Our target was Cro protein, or possibly just one domain of it, and the site was a patch of helices and neighboring loops. The binder was a nanobody.

Target sequence: MSYGLEWQPQGVRNTLATNNIETVAELARFLGVGSSTVYDAFDRNWAGRATPTLIDAMCQKFGIPMSQIVVEPMTKARPKQIRARRAVTVV

Starting nanobody: QVQLVESGGGLVQSGDSLRLSCTASGRTSDIDLMGWYRQAPGKRRELVADIRKDGKANYADSVKGRFTISRDNTKDTVYLQMNSLKPEDTAVYYCNAERILLGVDYWGKGTQVTVSS

Backbone model:
């Protein structure tokens, strides 16, 4: 299982609409990132992944919490490795 | 709304060239990606090439080195220069335009390209 952040599409769209951003160029300029960064994240059914740098820029520039624009993947693994660490720390 | 009008298709012989054009009209300021797909009889529609508003292009492997996509943002027009045409390039070619941040795309009616041997 891998951990990764995925866009929350309705949250992103709402944020963009509230800030009157419609195009890749507008978003890139507003965030201060290159247009390729925005294209890579959102083209073709938003196949890209939310990267830490882009998430940070969006949260800072729009003044929003991360939870508005990304969904944390569910982890199906119980915290076995964390519990094993706690079990190991038992003497 | 956005309308896409293709032109430039036709019947040519193997080894010939054709140039396709597609002009977008309507609300076009937020079209971030334009390109060409094709569909041959009995096959699924496949990407041929697309081009971003900043000019970066992407090509299907089957057309690399033979086809060149270009875009004139002042005319909202995308071009596909098709060189060294082969019978397997025979298909209906469809123009596509996408508003990337909305996940919405638009399609032309298509133009027939037929390459005889």
């Amino acid at each position: 299982m891998s951990y990764g952040l995925e866009w929350q599409p309705q949250g992103v769209r709402n944020t963009l609409a509230t800030n009157n951003i419609e195009t890749v160029a507008e978003l890139a300029r507003f965030l201060g990132v290159g247009s390729s960064t925005v294209y890579d994240a959102f083209d073709r059914n938003w196949a890209g992944r939310a990267t830490p740098t882009l998430i940070d820029a969006m949260c800072q520039k729009f003044g929003i919490p991360m939870s508005q624009i990304v969904v944390e993947p569910m982890t199906k693994a119980r915290p076995k490795q964390i519990r094993a660490r706690r079990a190991v720390t038992v003497v | 709304q956005v309308q896409l009008v293709e032109s430039g298709g036709g019947l040519v012989q193997s080894g010939d060239s054709l140039r396709l054009s597609c002009t977008a009209s309507g609300r076009t300021s937020d079209i971030d990606l334009m390109g060409w797909y094709r569909q041959a009889p009995g096959k699924r529609r496949e990407l041929v090439a697309d081009i971003r508003k900043d000019g970066k292009a992407n090509y299907a492997d089957s057309v690399k080195g033979r086809f060149t996509i270009s875009r004139d943002n002042t005319k909202d027009t995308v071009y596909l220069q098709m060189n060294s045409l082969k019978p397997e390039d025979t298909a209906v070619y469809y123009c596509n335009a996408e508003r990337i941040l909305l996940g919405v795309d638009y399609w032309g009616k298509g133009t027939q390209v037929t390459v005889s041997s």

Numbering runs sequentially along each chain, without an antibody scheme. Every structure and outcome here was computed, and none was checked by experiment.

Let's begin with how the two met. The nanobody's CDR3 loop placed I100 and L101 against a largely hydrophobic surface that included target L16, V24, L27, Y39 and F42. In CDR1, binder D32 hydrogen-bonded to the backbone of target V24, while CDR2 lay against target Y39. Salt bridges joined binder R27 to target E22 and binder D50 to target R44. Each mutant carried substitutions in the nanobody and was compared with the best design so far, which I'll call the baseline.

## Mutant 1

R52V with I100L was predicted to bind worse. Valine could not keep the arginine's hydrogen bond to target S36. Binder I100 had lain against target V24, Y39, F42 and D43, with a backbone hydrogen bond to W46, but leucine retained only Y39. The nanobody shifted, gaining a salt bridge from its K56 to target D40 but losing hydrogen bonds from its D32 and K53. Either substitution could have been responsible.

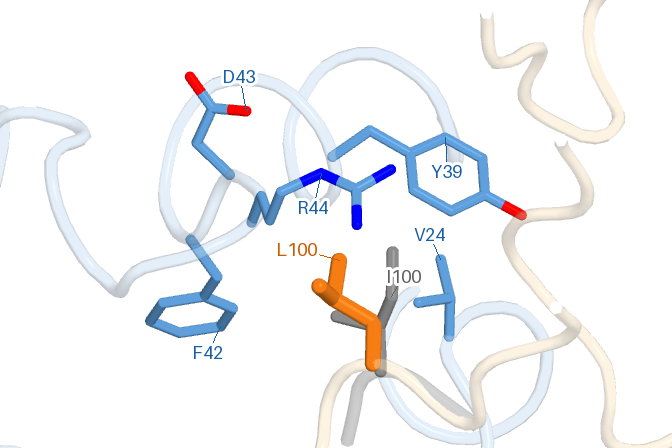
I100L near target V24, Y39 and F42, old binder overlaid on the new pose, with the old side chain gray, the new orange and target residues blue. Here and below, any dashes link polar atoms that lie close in one sampled model; the text counts only contacts that most of the models share.

## Mutant 2

With D54L and L101I, predicted binding was much weaker, and the nanobody could not be placed reliably. Binder D54 had rested on target Y39, and binder L101 had nestled among target L16, V24, L27 and F42. Isoleucine branches closer to the backbone than leucine and may have fitted poorly, though losing the aspartate could also have mattered.

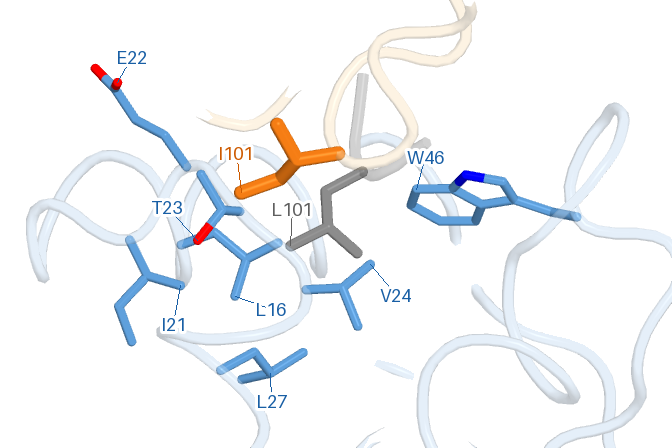
L101I overlaid on the earlier pose, among target L16, V24 and L27.

## Mutant 3

The calculation strongly disfavored S29F, I100W and L101G together. No trustworthy complex emerged. Binder S29 had only grazed target T23, whereas the other positions had covered target V24 and F42. Tryptophan may have crowded that surface while glycine left part of it bare.

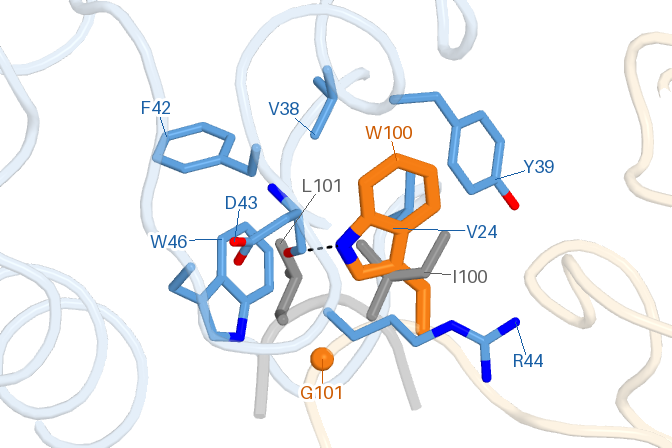
I100W and L101G beside target V24, Y39, F42 and W46.

## Mutant 4

L102Q was predicted to bind better and became the baseline. The leucine had brushed target R13, and glutamine lightly touched both R13 and E22. A polar amide plausibly suited this charged rim better than a hydrocarbon did. Elsewhere, binder E98 gained a hydrogen bond to the backbone of target N45, so some of the benefit may have been indirect.

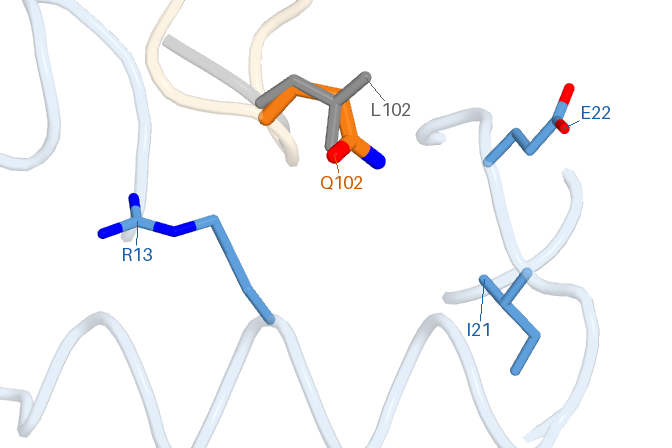
L102Q near target R13, I21 and E22.

## Mutant 5

L101A was predicted to weaken binding greatly. Leucine had reached target L16, T23, L27 and F42, and with alanine the nanobody had no dependable position. Here we saw this residue changed alone, and the likely lesson was that a methyl group was too small to fill the hydrophobic pocket.

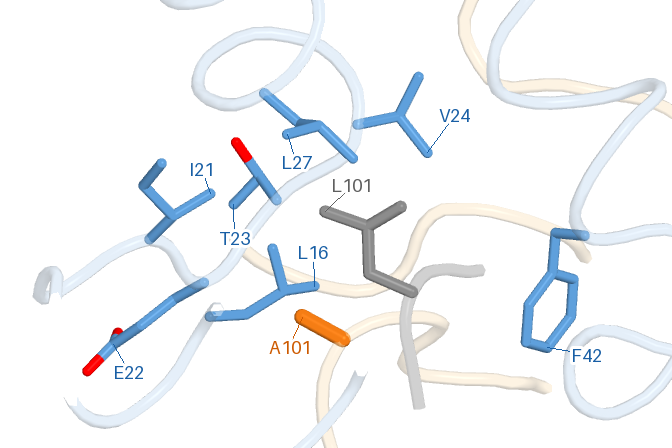
L101A facing target L16, T23, L27 and F42.

## Mutant 6

For G103I, the predicted effect was strongly negative. Glycine had skimmed target N45 and W46, and the mutant gave no credible arrangement. Isoleucine's branch next to the backbone may have restricted a loop shape that glycine adopted easily.

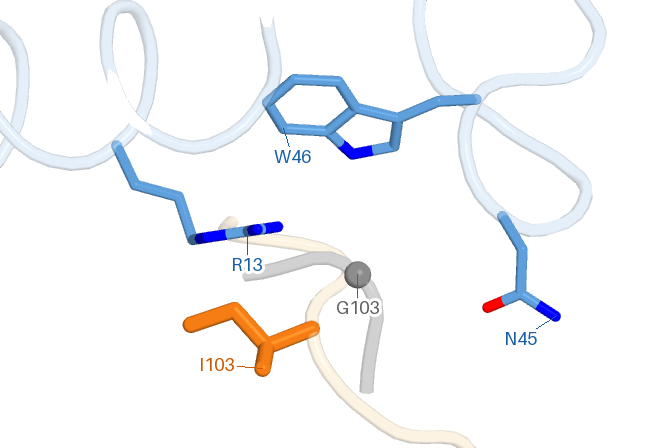
G103I overlaid on the earlier pose, near target R13, N45 and W46.

## Mutant 7

D32L was predicted to bind much worse, and its placement was uncertain. The aspartate had sat against target T23, V24 and Y39, hydrogen-bonding through its side chain to the V24 backbone and through its own backbone to Y39. Leucine has a similar outline, but its side chain cannot accept a hydrogen bond, which probably explained the loss.

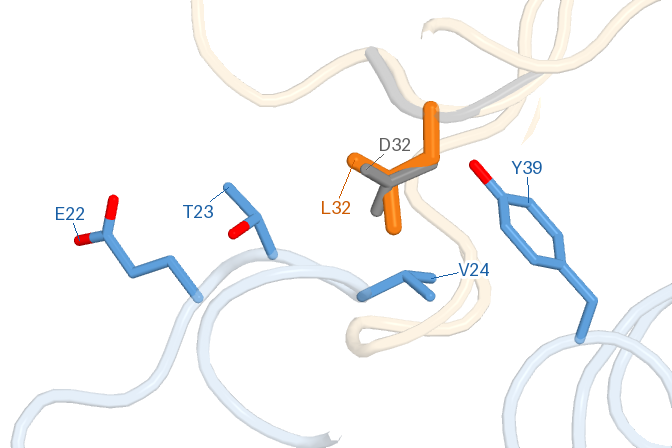
D32L overlaid on the earlier pose, beside target T23, V24 and Y39.

## Mutant 8

G103E was disfavored by the calculation. Where glycine had made only glancing contact, glutamate formed a salt bridge with target R13 and leaned on W46. Across the interface, however, binder R52 lost its hydrogen bond to target S36. That loss, or the cost of stripping water from a charge, may have outweighed the new contacts.

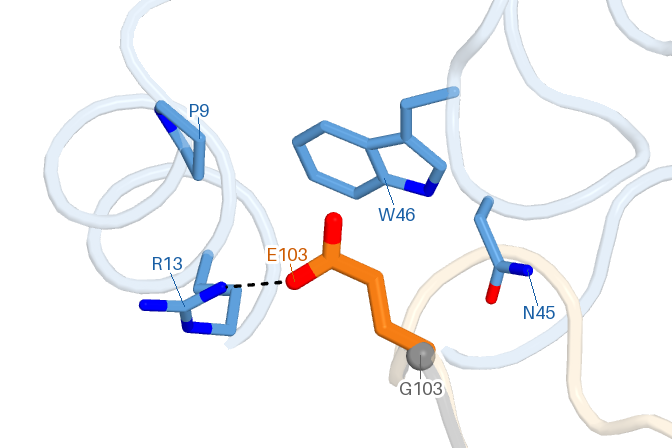
G103E near target R13 and W46, with the old binder overlaid on the new pose.

## Mutant 9

K56Y with G103Y left predicted binding about the same, so neither was kept. Binder position 56 gave up its faint contact with target S36, while binder Y103 settled against target N45 and W46. Binder L47 and L101 gained contact with target R44 and E22, respectively, but binder R52 again lost its bond to target S36. Position 103 apparently had room for a large side chain.

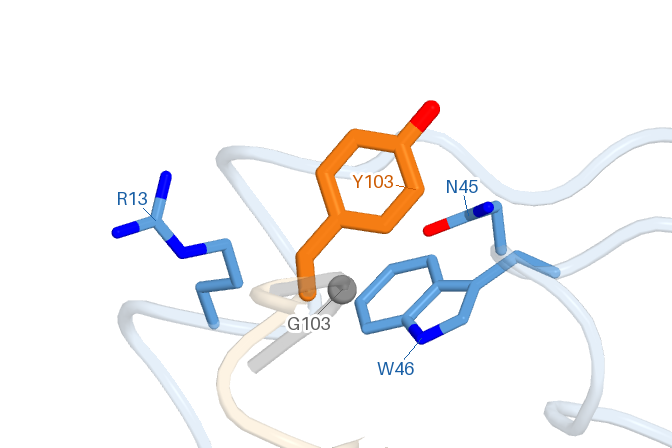
G103Y beside target R13, N45 and W46.

## Mutant 10

Predicted binding was far weaker with D54S. The aspartate had scarcely reached target S35, serine made no consistent contact, and the nanobody moved on the target. These contacts did not explain so large an effect.

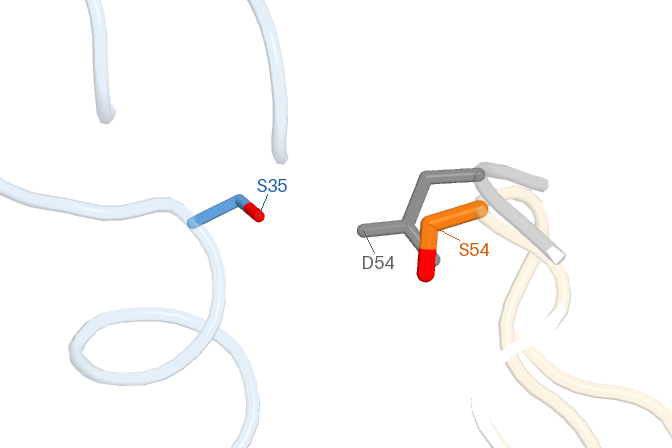
D54S near target S35.

## Mutant 11

L33F, E98L and L101H together were heavily disfavored by the calculation, with no reliable binding geometry. Binder L33 had been at the fringe of target D43, and leucine at 98 could not reproduce glutamate's hydrogen bond to the target N45 backbone. Histidine's polar ring may also have been a poor replacement for binder L101 against target L16, L27 and F42, but the effects could not be separated.

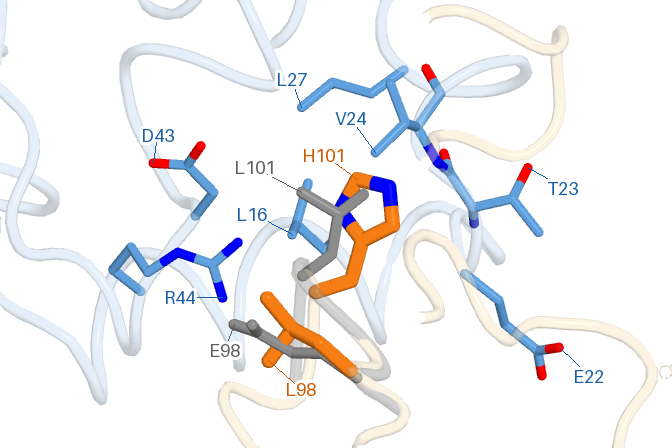
L101H and E98L overlaid on the earlier pose, with target L16, L27, D43 and R44.

## Mutant 12

The combination of E98L, L101R and Q102L was predicted to bind far worse. No convincing complex was found. This mutant removed the side chain bonded to target N45, undid the earlier glutamine near target R13 and E22, and offered a charge to the hydrophobic pocket. Any of these could have hurt.

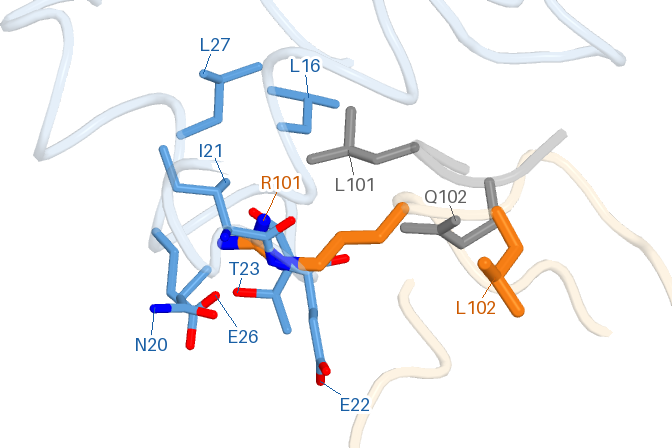
L101R and Q102L overlaid on the earlier pose, near target L16, E22 and L27.

## Mutant 13

R52H, I100F and L101R had a large negative predicted effect, leaving the nanobody's position unresolved. Binder R52 had hydrogen-bonded to target S36, while binder I100 and L101 had shared target F42. A shorter residue at 52, a bulky ring at 100 and a charge at 101 were all plausible mismatches.

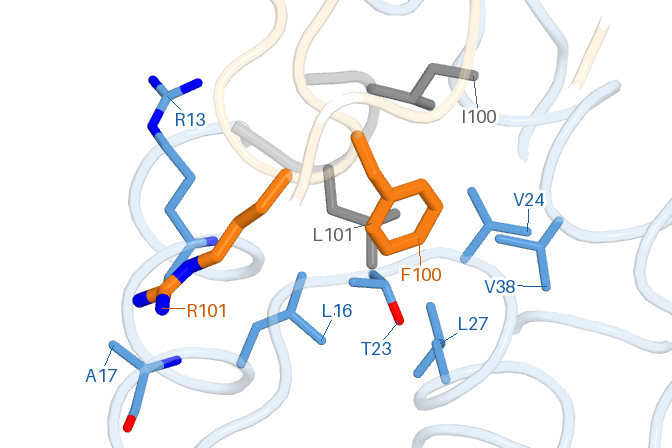
L101R and I100F overlaid on the earlier pose, among target L16, V24 and L27.

## Mutant 14

With K53G and G103E, predicted binding was essentially unchanged, and the baseline stayed. Glutamate again paired with target R13 and rested on W46. In a shifted pose, binder G53 made a backbone hydrogen bond to target Y39, which lysine had only brushed, and binder D54 also met that ring. Binder R52 and E98 lost their hydrogen bonds. Since G103E alone had been disfavored, K53G seemed to compensate.

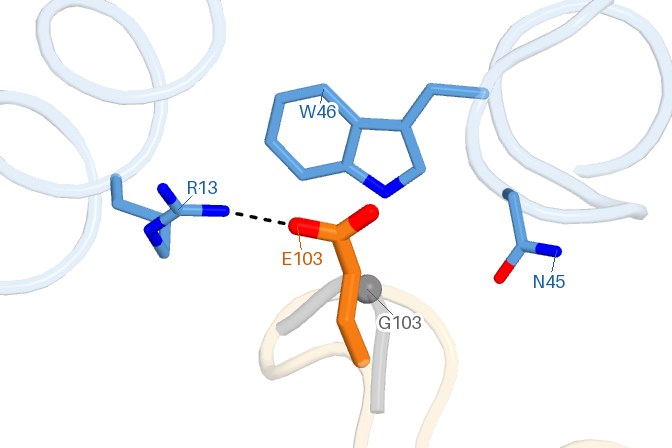
G103E beside target R13, N45 and W46.

## Mutant 15

The predicted effect of E98D was neutral, and it was not carried forward. The shorter acid lost the hydrogen bond to the target N45 backbone and just reached target R44. That suggested the bond had contributed little.

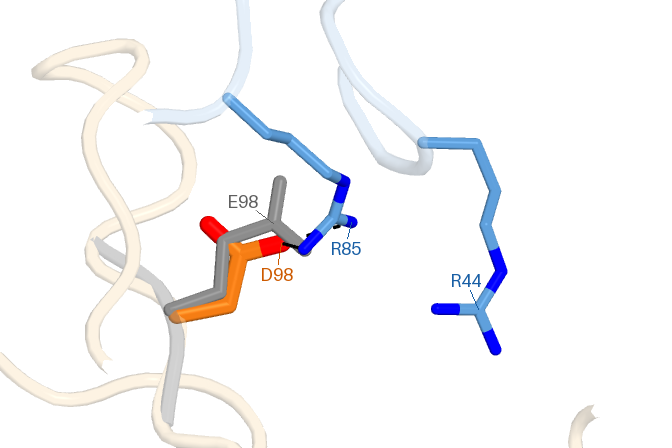
E98D with target R44 and R85, the old binder overlaid on the new pose.

## Mutant 16

D32Y was predicted to weaken binding sharply, and no well-defined pose remained. Tyrosine can form hydrogen bonds, but its hydroxyl sits at the far end of a large ring. It probably could not replace the compact aspartate against the backbone of target V24.

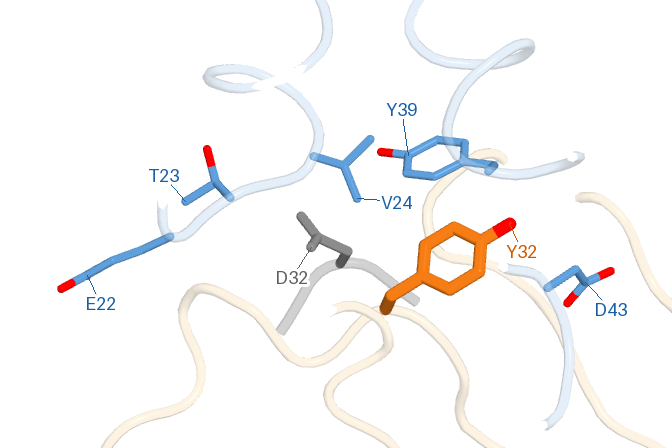
D32Y among target T23, V24 and Y39.

## Mutant 17

With R99N and G103Q, predicted binding was much stronger, and both joined L102Q in the baseline. Binder R99 had lacked a steady partner, whereas asparagine hydrogen-bonded to the backbone of target E22. Glutamine went beyond glycine's light touch, hydrogen-bonding to target R13 and lying against W46.

The pose also shifted. Binder D54 gained a hydrogen bond to target S35, binder R52 and E98 lost theirs, and binder I100 left target D43. Neutral amides may have suited this rim by making polar contacts without burying charge, although neither substitution was tested alone.

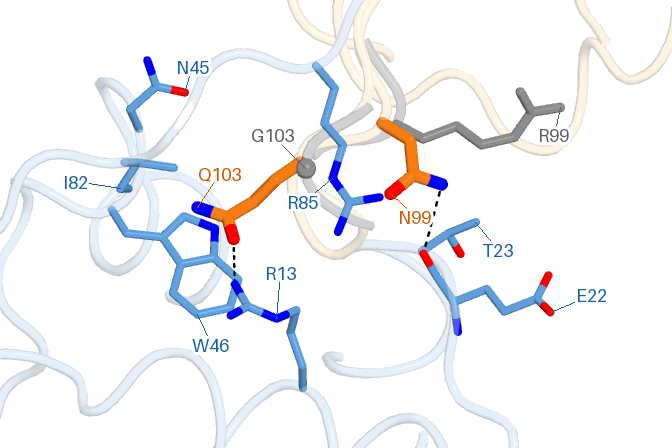
G103Q and R99N near target R13, E22 and W46, with the old binder overlaid on the new pose.

## Mutant 18

L33H, K53D and I100V were favored by the calculation, and all entered the baseline. Histidine hydrogen-bonded to target D43, where leucine had made no lasting contact. Aspartate bonded to target Y39 through its side chain, where lysine had used its backbone. Valine, branched like isoleucine, preserved that residue's contacts and also reached target D43.

As the nanobody shifted, its R52 traded a salt bridge with target D40 for a hydrogen bond to S36. Binder D54 lost its bond to target S35, and binder E98 approached the similarly charged target D43. The new polar contacts may have outweighed those costs, but the credit belonged to the set.

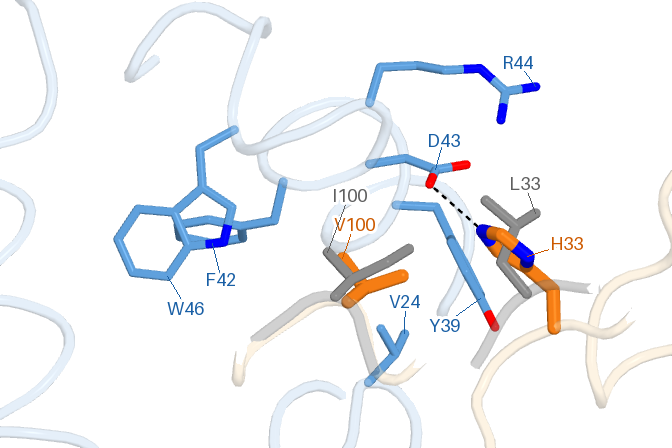
I100V and L33H beside target V24, Y39, F42 and D43.

## Mutant 19

D32I, L101V and Q103R together were predicted to bind much worse, with no dependable placement. Isoleucine removed the side chain bonded to the target V24 backbone, and valine shortened the reach toward target L16 and L27. Binder Q103 had hydrogen-bonded to target R13 and N45, and arginine there might have been repelled by R13. Each was a possible cause.

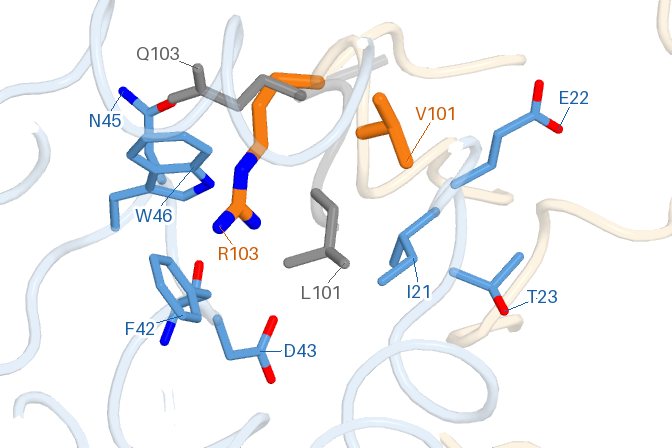
L101V and Q103R overlaid on the earlier pose, with target F42, N45 and W46.

## What the predictions favored

The best design was mutant 18, carrying L33H, K53D, R99N, I100V, L102Q and G103Q. It was predicted to bind far better than the starting nanobody, and its interface was modelled with confidence.

Final sequence: QVQLVESGGGLVQSGDSLRLSCTASGRTSDIDHMGWYRQAPGKRRELVADIRDDGKANYADSVKGRFTISRDNTKDTVYLQMNSLKPEDTAVYYCNAENVLQQVDYWGKGTQVTVSS

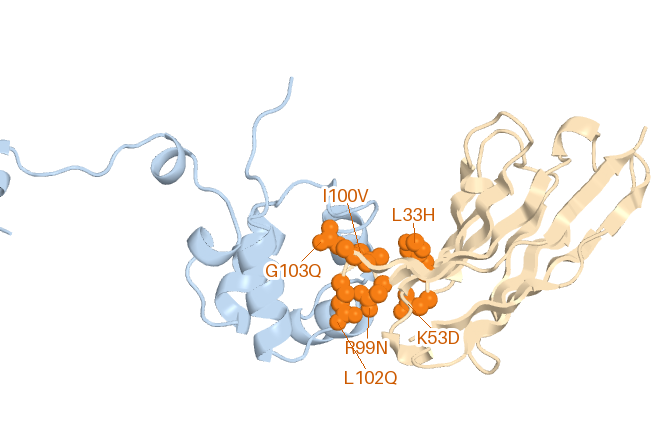
The whole final complex, with the target pale blue, the binder pale orange and side chains that differ from the start as orange spheres.

So what did this target want? At the center, the predictions favored aliphatic side chains of the right shape: leucine at binder 101 against target L16, L27 and F42, and valine or isoleucine at binder 100 against target V24 and Y39. Beside them, they favored aspartate at binder 32, bonded to the target backbone. Every mutant that changed position 32 or 101 was strongly disfavored.

Around that center, the favored designs were polar. Binder N99, Q102 and Q103 presented neutral amides to target E22, R13 and N45, while binder H33 and D53 hydrogen-bonded to target D43 and Y39. Of these, only Q102 was introduced alone. The salt bridges from binder R27 and D50 were still present at the end, but their importance went untested.

The predictions argued against shrinking binder L101, replacing binder D32 with leucine or tyrosine, and putting isoleucine at binder 103. They also favored keeping binder D54 despite its sparse contacts, and they gave no net reward to glutamate at 103 despite its salt bridge. What they favored overall was an intact hydrophobic center, a preserved backbone hydrogen bond and polar side chains along the rim.